A phenylalanine on a strand of the target, flanked in sequence by an arginine and a serine, marked the site addressed here. The target was a eukaryotic ribosomal protein, and the binder was a 67-residue minibinder with two helices.

Target sequence: MTNGWMDEEESPATFEGDIYDQPPRKPNCGLVSLRKVQASAVRASTKEMLAFALEEKPRKFTETVELQIGLKNYDPQRDKRFSGTIKLPNVPKPKMKLCILADQHHMDQAKSIGLDFMSVDDLKKLNKNKKLIKKLAKKYDAFLASEALIKQIPRLLGPGLSKAGKFPTPVSHNDNLEEKVVEIKSTIKFQLKKVLCLGVAVGHVQMTEDQLVNNTMLAINFLVSLLKKNWQNVKSLFIKSSMGKPVRLY

Starting binder: SEYEGLRKILRIFRQTMETYQRRLAAEEELWEGDPDDEEMLERIYRYGMRIIRLEKRLQDEFLRLMQ

A model of the two together, with the target as the first chain:
Amino acid sequence: MTNGWMDEEESPATFEGDIYDQPPRKPNCGLVSLRKVQASAVRASTKEMLAFALEEKPRKFTETVELQIGLKNYDPQRDKRFSGTIKLPNVPKPKMKLCILADQHHMDQAKSIGLDFMSVDDLKKLNKNKKLIKKLAKKYDAFLASEALIKQIPRLLGPGLSKAGKFPTPVSHNDNLEEKVVEIKSTIKFQLKKVLCLGVAVGHVQMTEDQLVNNTMLAINFLVSLLKKNWQNVKSLFIKSSMGKPVRLY
Amino acid sequence: SEYEGLRKILRIFRQTMETYQRRLAAEEELWEGDPDDEEMLERIYRYGMRIIRLEKRLQDEFLRLMQ
């Protein structure tokens, strides 16, 4: 039962580094290191993956598209873990269930956009019951909270949302709530555990090829920027649908 | 290198997350809905807010590098 802070997965493969002949004297050599996977190659692999998912074994549900990453030259016992989040240009999980813990201002806005909400009174009705709070935490994938209420939430819910890794994102009265919801649904997290592989949802099979390529390219570049040895830490990259076979990117 | 700013933010973020997870693990069984837990709950809130801020800074620095 993984929260938004940690993910788990596997399926590594082979990697090669890239080297320049001349010693760099200019600041752009780091940017060149980041560009080992071409958009055209990602597009070709994405097209192959979509053809299988939509043609050969179409499903009654919308399959997730995952980026699967194999790491190398990384010792999980000695090298420090990393994590990070990035907002993708196209929403990878439109069905993500959100709830706002709302003051009256945000409650009115939530009603107008169809966002589930809970008032302070609704939270008080839970009466600090650990089972009910755990049930609430499981019902939603992520939470928002009115900035005015953020300090009250630990007193009403205790550590329950934090233990589930779903600490609510604050929303001010100046924020556009609908835009904030889209921002959260667009954000993916990279969380390296004690294994040499990880998987990240970058989209779904009903997205256009262009949307998936844009999401995947940004996700790869962000991941590589977080790695201590950049591309030298990347053994393999694959893209796959939920029920499909992986298609190699790297 | 250009990545030093990003790596500094990542190091701080990682340290903050480890402290947060350690506190959650140590305090998970202590909360009985009792007001006596108020200090623990305030620390959890503060670390949660700091993590959100660091996530944004990490993303902003990455996007700056990609300009």
């Amino acid at each position: 039962m993984t929260n938004g802070w940690m993910d788990e997965e596997e399926s590594p493969a082979t990697f090669e580094g890239d080297i320049y002949d001349q010693p760099p004297r200019k600041p752009n050599c780091g940017l060149v290191s980041l560009r080992k996977v071409q958009a055209s190659a990602v597009r070709a692999s994405t097209k192959e993956m979509l053809a299988f998912a939509l043609e050969e074994k179409p499903r009654k549900f919308t399959e997730t598209v995952e980026l699967q990453i194999g790491l190398k030259n990384y010792d999980p016992q000695r090298d420090k873990r990393f994590s990070g989040t990035i907002k993708l240009p196209n929403v990878p999980k439109p069905k993500m269930k959100l709830c706002i813990l709302a003051d009256q201002h945000h409650m009115d806005q939530a009603k107008s956009i169809g966002l589930d909400f809970m008032s302070v009174d609704d939270l008080k009705k839970l009466n600090k019951n650990k089972k009910l709070i755990k049930k609430l935490a499981k019902k939603y994938d992520a939470f928002l909270a009115s900035e005015a209420l953020i300090k009250q939430i630990p007193r009403l819910l205790g550590p329950g949302l934090s233990k589930a890794g779903k600490f609510p994102t604050p929303v001010s009265h100046n924020d556009n709530l609908e835009e904030k919801v889209v921002e959260i649904k667009s954000t993916i997290k990279f969380q390296l555990k004690k294994v040499l592989c990880l998987g990240v949802a970058v989209g779904h099979v009903q997205m256009t090829e262009d949307q998936l390529v844009n999401n995947t390219m940004l996700a790869i570049n962000f991941l590589v920027s977080l790695l201590k040895k950049n591309w030298q830490n990347v053994k393999s990259l694959f893209i796959k649908s939920s029920m499909g076979k992986p298609v190699r990117l790297y | 290198s250009e990545y030093e700013g990003l790596r500094k933010i990542l190091r701080i973020f990682r340290q903050t997350m480890e402290t947060y997870q350690r506190r959650l693990a140590a305090e998970e069984e202590l909360w009985e809905g009792d007001p006596d837990d108020e200090e623990m709950l305030e620390r959890i809130y503060r670390y949660g807010m700091r993590i959100i801020r660091l996530e944004k800074r990490l993303q902003d620095e990455f996007l700056r590098l990609m300009q």

All structures and outcomes below were computed, and none was tested by experiment. Each mutant was made from, and compared with, the best design so far, called the reference. Replacements always refer to the binder.

## Mutant 1

Glu42Gln, Gln59Glu and Phe62Leu, all in helix 2, were strongly disfavored by the calculation. In the reference, Phe62 lay against target Ile86, Leu218, Asn221, Phe222 and Ser225, Gln59 hydrogen-bonded to the backbone of target Lys87, and Glu42 had no lasting partner. The mutant could not be placed reliably on the target. Leucine may have been too small for that largely hydrophobic patch, but its effect was not isolated. The starting binder remained the reference.

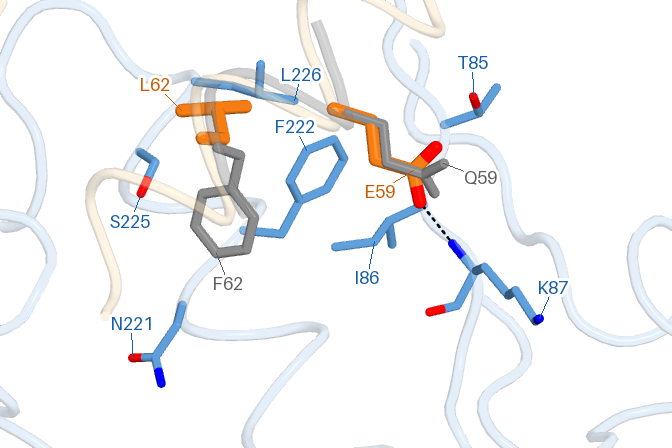
Phe62Leu and Gln59Glu near target Ile86, Lys87 and Phe222, with old side chains gray, new ones orange and target residues blue. Dashes in these pictures mark polar contacts in a single prediction; a bond that most other predictions lack is treated as absent in the text.

## Mutant 2

With Leu10His, Phe13His and Tyr47Met, predicted binding was greatly improved. Binder His10 rested on target Phe82 and Leu226, as the leucine had. His13 gave up the phenylalanine's contact with target Ser83, and position 47 made no consistent contact before or after. Small gains and losses elsewhere did not explain so large a change, and no single replacement could be credited. All three were carried forward.

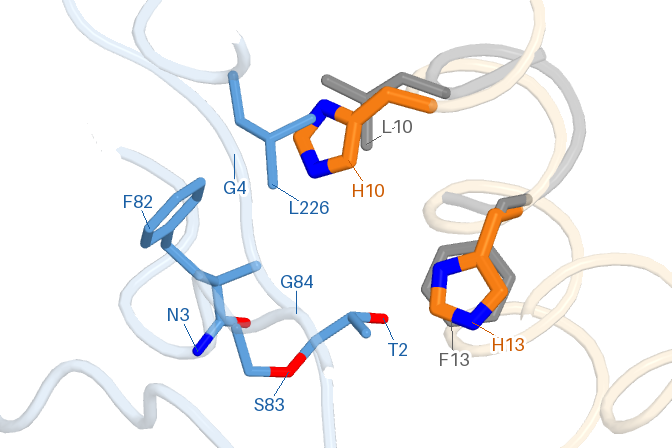
Leu10His and Phe13His beside target Phe82, Ser83 and Leu226.

## Mutant 3

Tyr3Glu and Gln21Asp together were favored by the calculation. Binder Tyr3 had touched target Gly30, Leu31 and Leu34, whereas Glu3 met target Val32. Asp21 formed a salt bridge with target Arg81, a charge pairing unavailable to the neutral glutamine.

The binder also shifted. Its Ile9 reached target Ser225, and its His10 left target Phe82 and hydrogen-bonded to the backbone of target Ser225 and Leu227. The salt bridge, the new seating or both may have helped. This mutant became the reference.

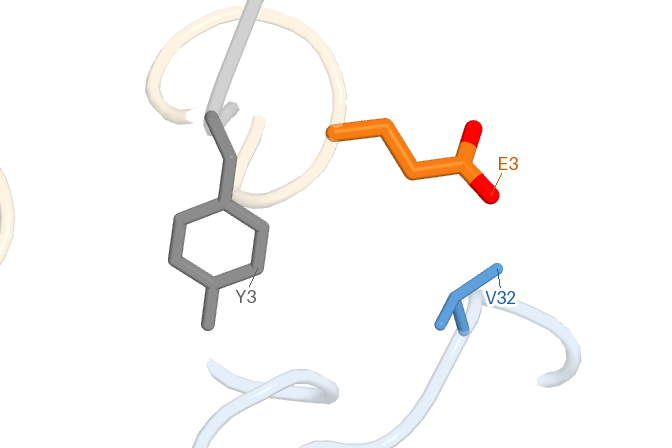
Tyr3Glu beside target Val32, with the old binder superimposed on the new pose.

## Mutant 4

Glu2Arg, His13Ile and Glu27Ile reduced predicted binding. In the reference, binder His13 now lay on target Phe82 and Leu226 and bonded to the backbone of Ser83, while binder Glu27 bonded to target Ser162. Both isoleucines kept the packing, but their side chains could not form these hydrogen bonds. Arg2 also lost the glutamate's contact with target Trp5. New salt bridges elsewhere apparently did not make up for the losses, and the mutant was dropped.

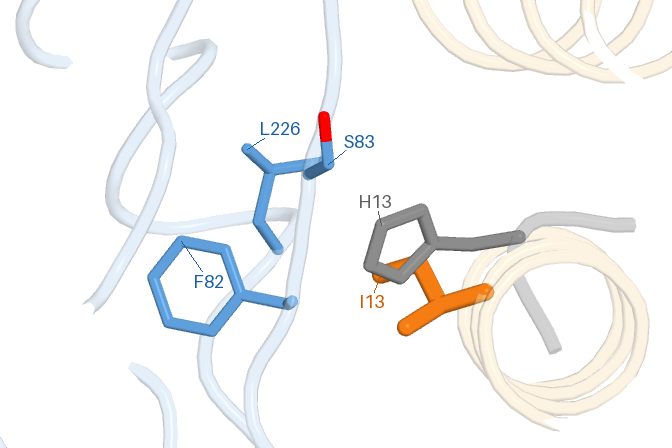
His13Ile with target Phe82, Ser83 and Leu226.

## Mutant 5

His10Lys and Pro35Leu left predicted binding essentially unchanged. Binder Lys10 kept both hydrogen bonds to the target backbone and added one to target Asn230, though it no longer rested on Leu226. Lysine's flexible hydrogen-bond donor seemed a workable substitute for histidine. In the binder loop, Leu35 engaged target Lys128 and Arg155, which proline had only grazed, but the extra contact brought no net gain. The reference stayed.

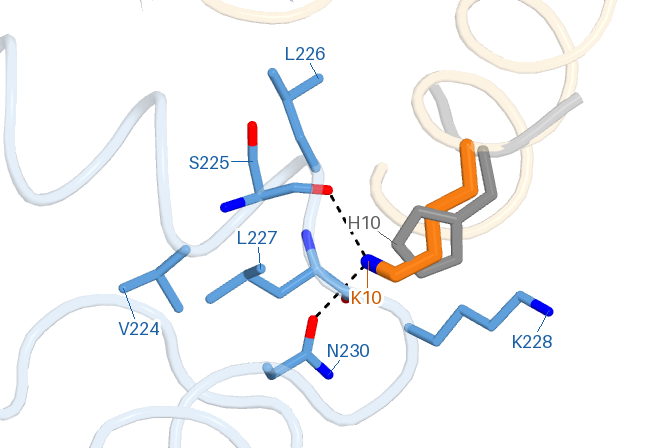
His10Lys among target Ser225, Leu227, Lys228 and Asn230.

## Mutant 6

The calculation neither favored nor disfavored Trp31Val with Pro35Trp. Binder Trp31 had spread across target Lys128, Ile133 and Leu156 through Pro159, and valine reached only Pro159. The new Trp35 covered target Lys128, Arg155 and Gly158, so an aromatic ring still occupied part of the same area. Whether that amounted to compensation could not be told from this pair, which was not kept.

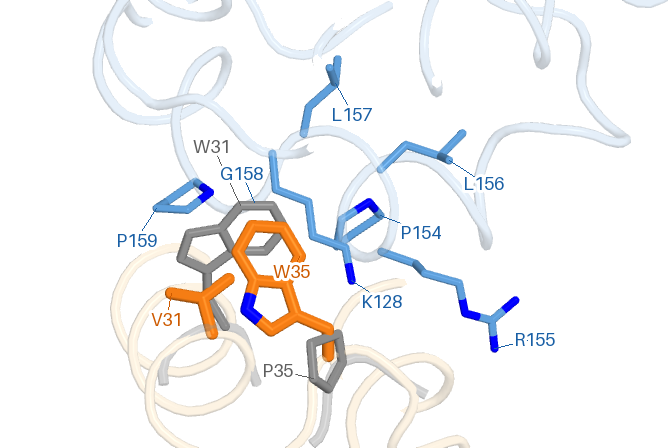
Trp31Val and Pro35Trp near target Lys128, Arg155, Gly158 and Pro159.

## Mutant 7

After Ser1Gly and Trp31Ile, predicted binding was about the same. Binder position 1 had no regular partner in either form. The pose shifted, and Ile31 touched only target Gly158. No second tryptophan was supplied this time, which suggested that Trp31 mattered less than its broad footprint implied. The reference was retained.

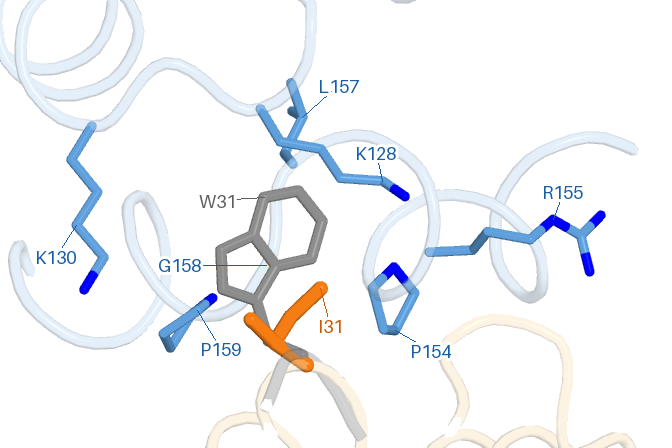
Trp31Ile near target Lys128, Leu157, Gly158 and Pro159.

## Mutant 8

Ser1Asp, His13Phe and Ile52Met made no appreciable difference to predicted binding. Binder Phe13 lay against target Phe82, Ser83 and Leu226 without the histidine's hydrogen bond, Met52 kept the contact with target Pro170, and Asp1 stayed free. The hydrogen bond from position 13 therefore looked dispensable, at least with a ring in place. None of these replacements was adopted.

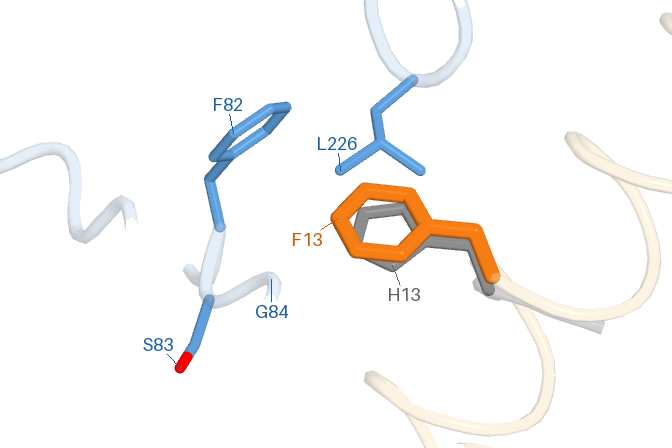
His13Phe with target Phe82, Ser83, Gly84 and Leu226.

## Mutant 9

The pair Met17Tyr and Leu41Phe was disfavored by the calculation. Binder Met17 had rested on target Phe82 and Ser83, and tyrosine met target Lys80 instead. Phe41 kept the leucine's partners, target Pro154 and Arg155, but binder Leu30 lost its own contact with Pro154. Either ring may have fitted less well than the aliphatic chain it replaced. Both were discarded.

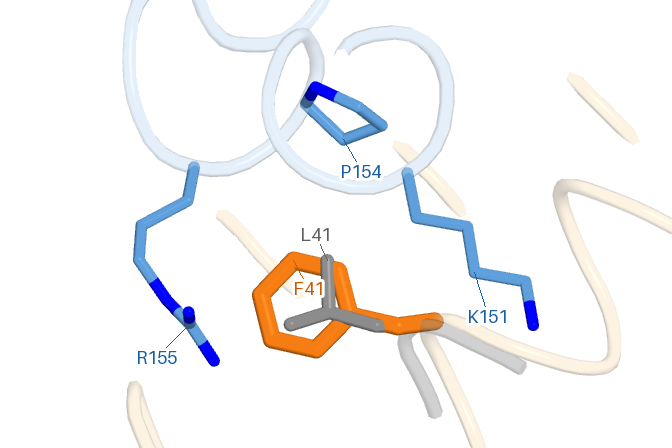
Leu41Phe beside target Lys151, Pro154 and Arg155.

## Mutant 10

With Glu3Ile, His10Gln and Leu41Gln, predicted binding was reduced. Ile3 lost touch with target Val32. Gln10 kept the hydrogen bond to the backbone of target Leu227, but lost the one to Ser225 and the packing against Leu226 and Lys228. Gln41 retained target Arg155 but left Pro154, whose nonpolar ring would be expected to suit leucine better. Every position gave something up, so the cost could have been shared. The reference stood.

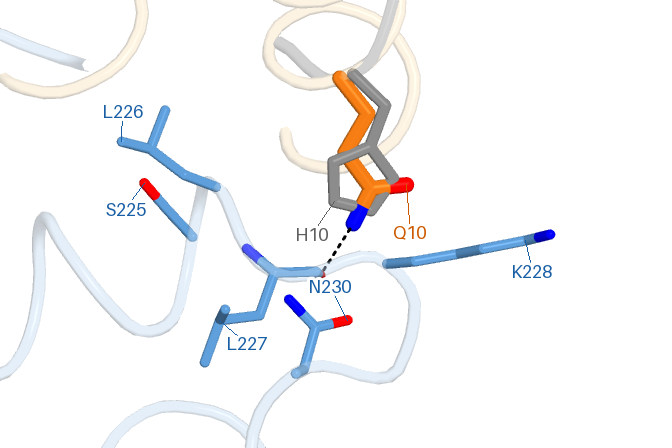
His10Gln among target Ser225, Leu226, Leu227 and Lys228.

## Mutant 11

Predicted binding was effectively unchanged by His10Lys, Glu27Met and Lys56Glu. Binder Lys10 bonded to target Asn230 and the backbone of Ser225, though not to Leu227 this time. Met27 exchanged the glutamate's hydrogen bond for wider packing across target Pro154, Pro159, Ser162 and Phe167, plausibly an even trade. The charge reversal at binder position 56 involved no persistent contact. Nothing was carried forward.

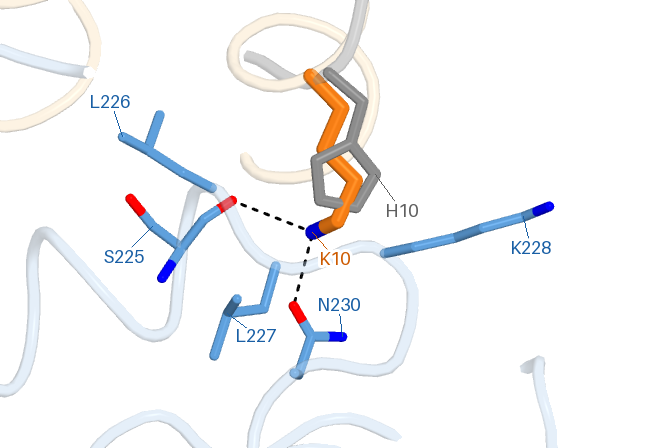
His10Lys with target Ser225, Lys228 and Asn230.

## Mutant 12

Glu18Arg, Glu27Met and Asp60Glu came out level with the reference in the calculation. Binder positions 18 and 60 did not engage the target in either form, while Met27 again covered target Pro154, Pro159, Ser162 and Phe167. Seeing this with different companions strengthened the inference that methionine could stand in for glutamate here. The reference was kept.

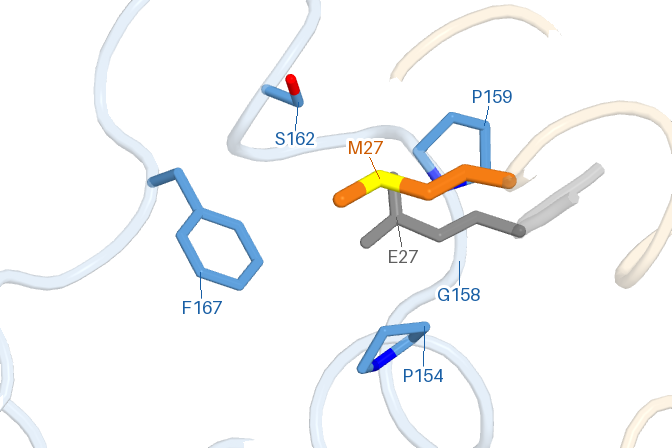
Glu27Met near target Pro154, Pro159, Ser162 and Phe167.

## Mutant 13

Combining Ile9Pro, Ile52Val and Gln67Phe reduced predicted binding. Pro9 lost the contact with target Ser225, and the shorter Val52 no longer reached target Pro170. The binder's last residue found no stable partner as either glutamine or phenylalanine. Proline lacks the backbone amide hydrogen that a helix uses, so it may also have disturbed helix 1. The mutant was set aside.

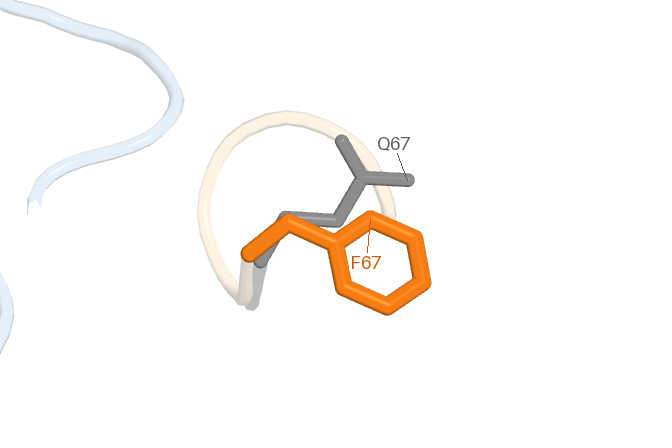
Gln67Phe, with no target residue near enough to be drawn.

## Mutant 14

Ser1Asp, Met17Gln and Met66Gln left predicted binding about where it was. Binder Gln17 preserved the packing on target Phe82 and Ser83 and added hydrogen bonds to Ser83. Such bonds often yield little because they replace bonds to water, which may have applied here. Gln66 only brushed target Asn221, the methionine's partner, and a few nearby residues, and Asp1 remained unengaged. The reference did not change.

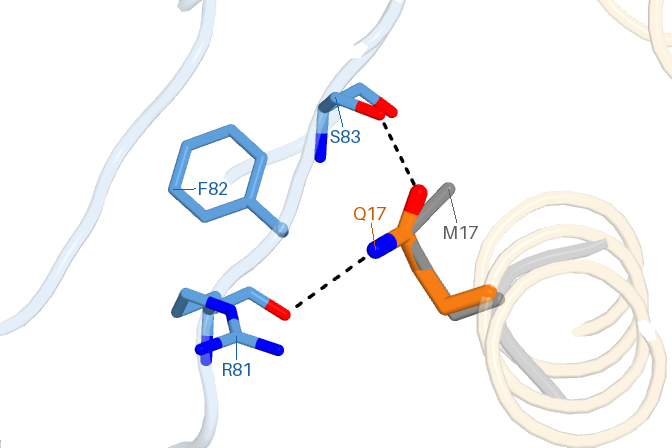
Met17Gln beside target Arg81, Phe82 and Ser83.

## Mutant 15

Ile9Trp with Tyr45Gln was heavily disfavored by the calculation. In the reference, binder Ile9 sat against target Ser225, and binder Tyr45 against target Ile150 and Lys151. The mutant had no dependable bound arrangement, so its contacts could not be read. Crowding by tryptophan and loss of the tyrosine ring were both possible causes. Neither replacement was kept.

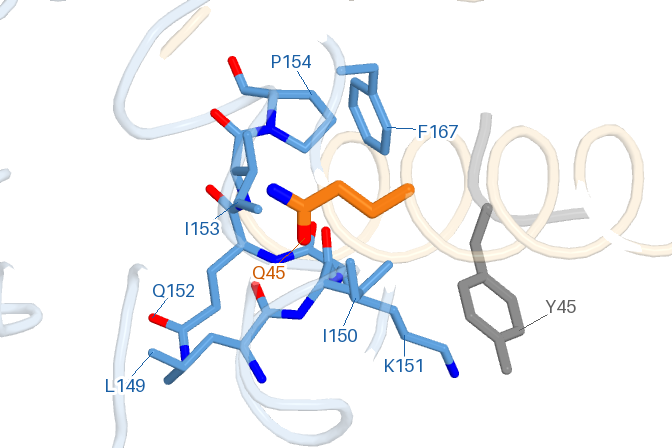
Tyr45Gln, overlaid on the reference pose, near target Ile150, Lys151 and Pro154.

## Mutant 16

The calculation showed no clear preference between the reference and a mutant carrying Leu24Gln, Tyr45Asp and Gln59Asn. Gln24 stayed on target Lys163 and added a hydrogen bond to target Arg81. Asn59 left target Ile86 and bonded to the target backbone at Thr85 instead of Lys87. Asp45 kept target Lys151 but lost Ile150. That tolerance pointed toward Ile9Trp as the likelier problem in mutant 15. The reference remained in place.

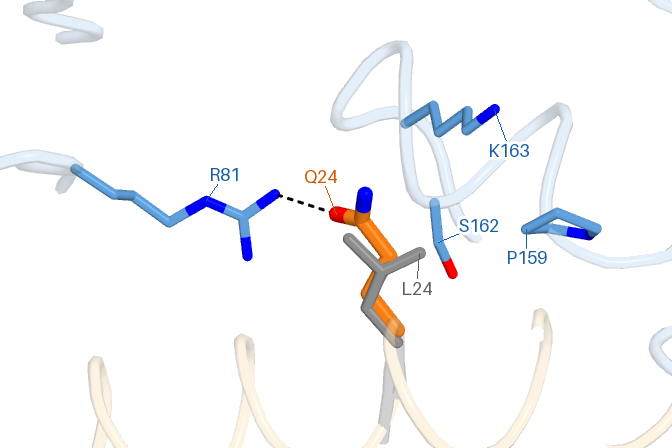
Leu24Gln with target Arg81, Pro159, Ser162 and Lys163.

## Mutant 17

For His10Lys, Thr16Ile and Tyr20Met, predicted binding was roughly unchanged. Binder Lys10 bonded to the backbone of target Ser225 and Leu227 and to Asn230, again apparently filling the histidine's role. Binder Ile16, like the threonine, had no steady partner, and binder Met20 only skimmed target Arg81. These replacements were not taken further.

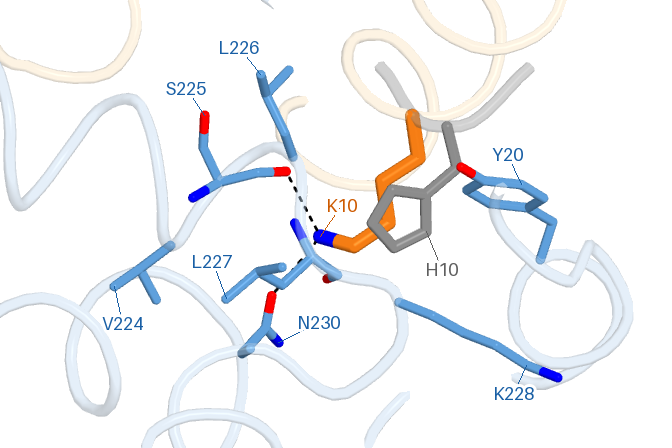
His10Lys near target Ser225, Leu226, Leu227, Lys228 and Asn230.

## Mutant 18

Glu2Asp, Glu42Arg and Tyr45Ala were neither favored nor disfavored by the calculation. Asp2 left target Trp5 and made only glancing contact with Val32. Arg42 lost the glutamate's salt bridge to target Lys151, and Ala45 touched that lysine but not Ile150. Neither the salt bridge nor the tyrosine ring therefore seemed essential, which added to the suspicion of Ile9Trp. The reference held.

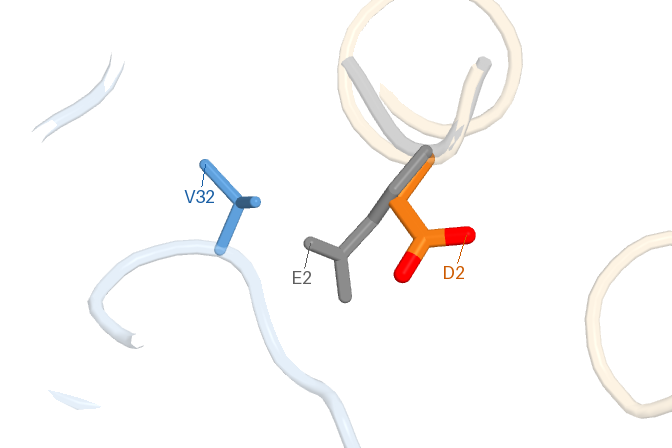
Glu2Asp beside target Val32, with the old binder superimposed on the new pose.

## What the predictions favored

The best design overall was mutant 3, with predicted binding greatly improved over the start. It carried Tyr3Glu, Leu10His, Phe13His, Gln21Asp and Tyr47Met.

Final binder: SEEEGLRKIHRIHRQTMETYDRRLAAEEELWEGDPDDEEMLERIYRMGMRIIRLEKRLQDEFLRLMQ

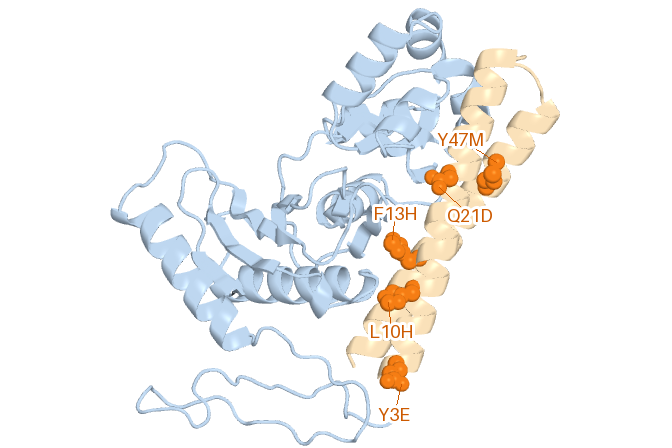
The whole final complex, with the target pale blue, the binder pale orange and side chains that differ from the start as orange spheres.

Because replacements always came in groups, the preferences at single positions were inferences. On binder helix 1, the predictions favored histidine or lysine at 10, hydrogen-bonding to the target backbone around Ser225 and Leu227, with isoleucine beside it at 9. They also favored the acidic pair Glu3 and Asp21, the latter facing target Arg81. Against target Phe82 and Ser83, they accepted a ring at 13 (histidine or phenylalanine) and a flexible chain at 17 (methionine or glutamine). Glutamate or methionine served at 27, near target Pro159 and Ser162.

On binder helix 2, the favored pattern was mostly hydrophobic: leucine at 41 on target Pro154, isoleucine or methionine at 52 reaching target Pro170, and phenylalanine at 62 against target Ile86, Leu218 and Phe222. A neutral amide at 59 bonded to the target strand. Binder Trp31 and Tyr45 could be made smaller despite their contacts.

The changes to avoid, judging from the disfavored combinations, were proline or tryptophan at binder position 9, glutamine at 10, isoleucine at 13 or 27, tyrosine at 17, phenylalanine or glutamine at 41, glutamate at 59, and smaller side chains at 52 or 62.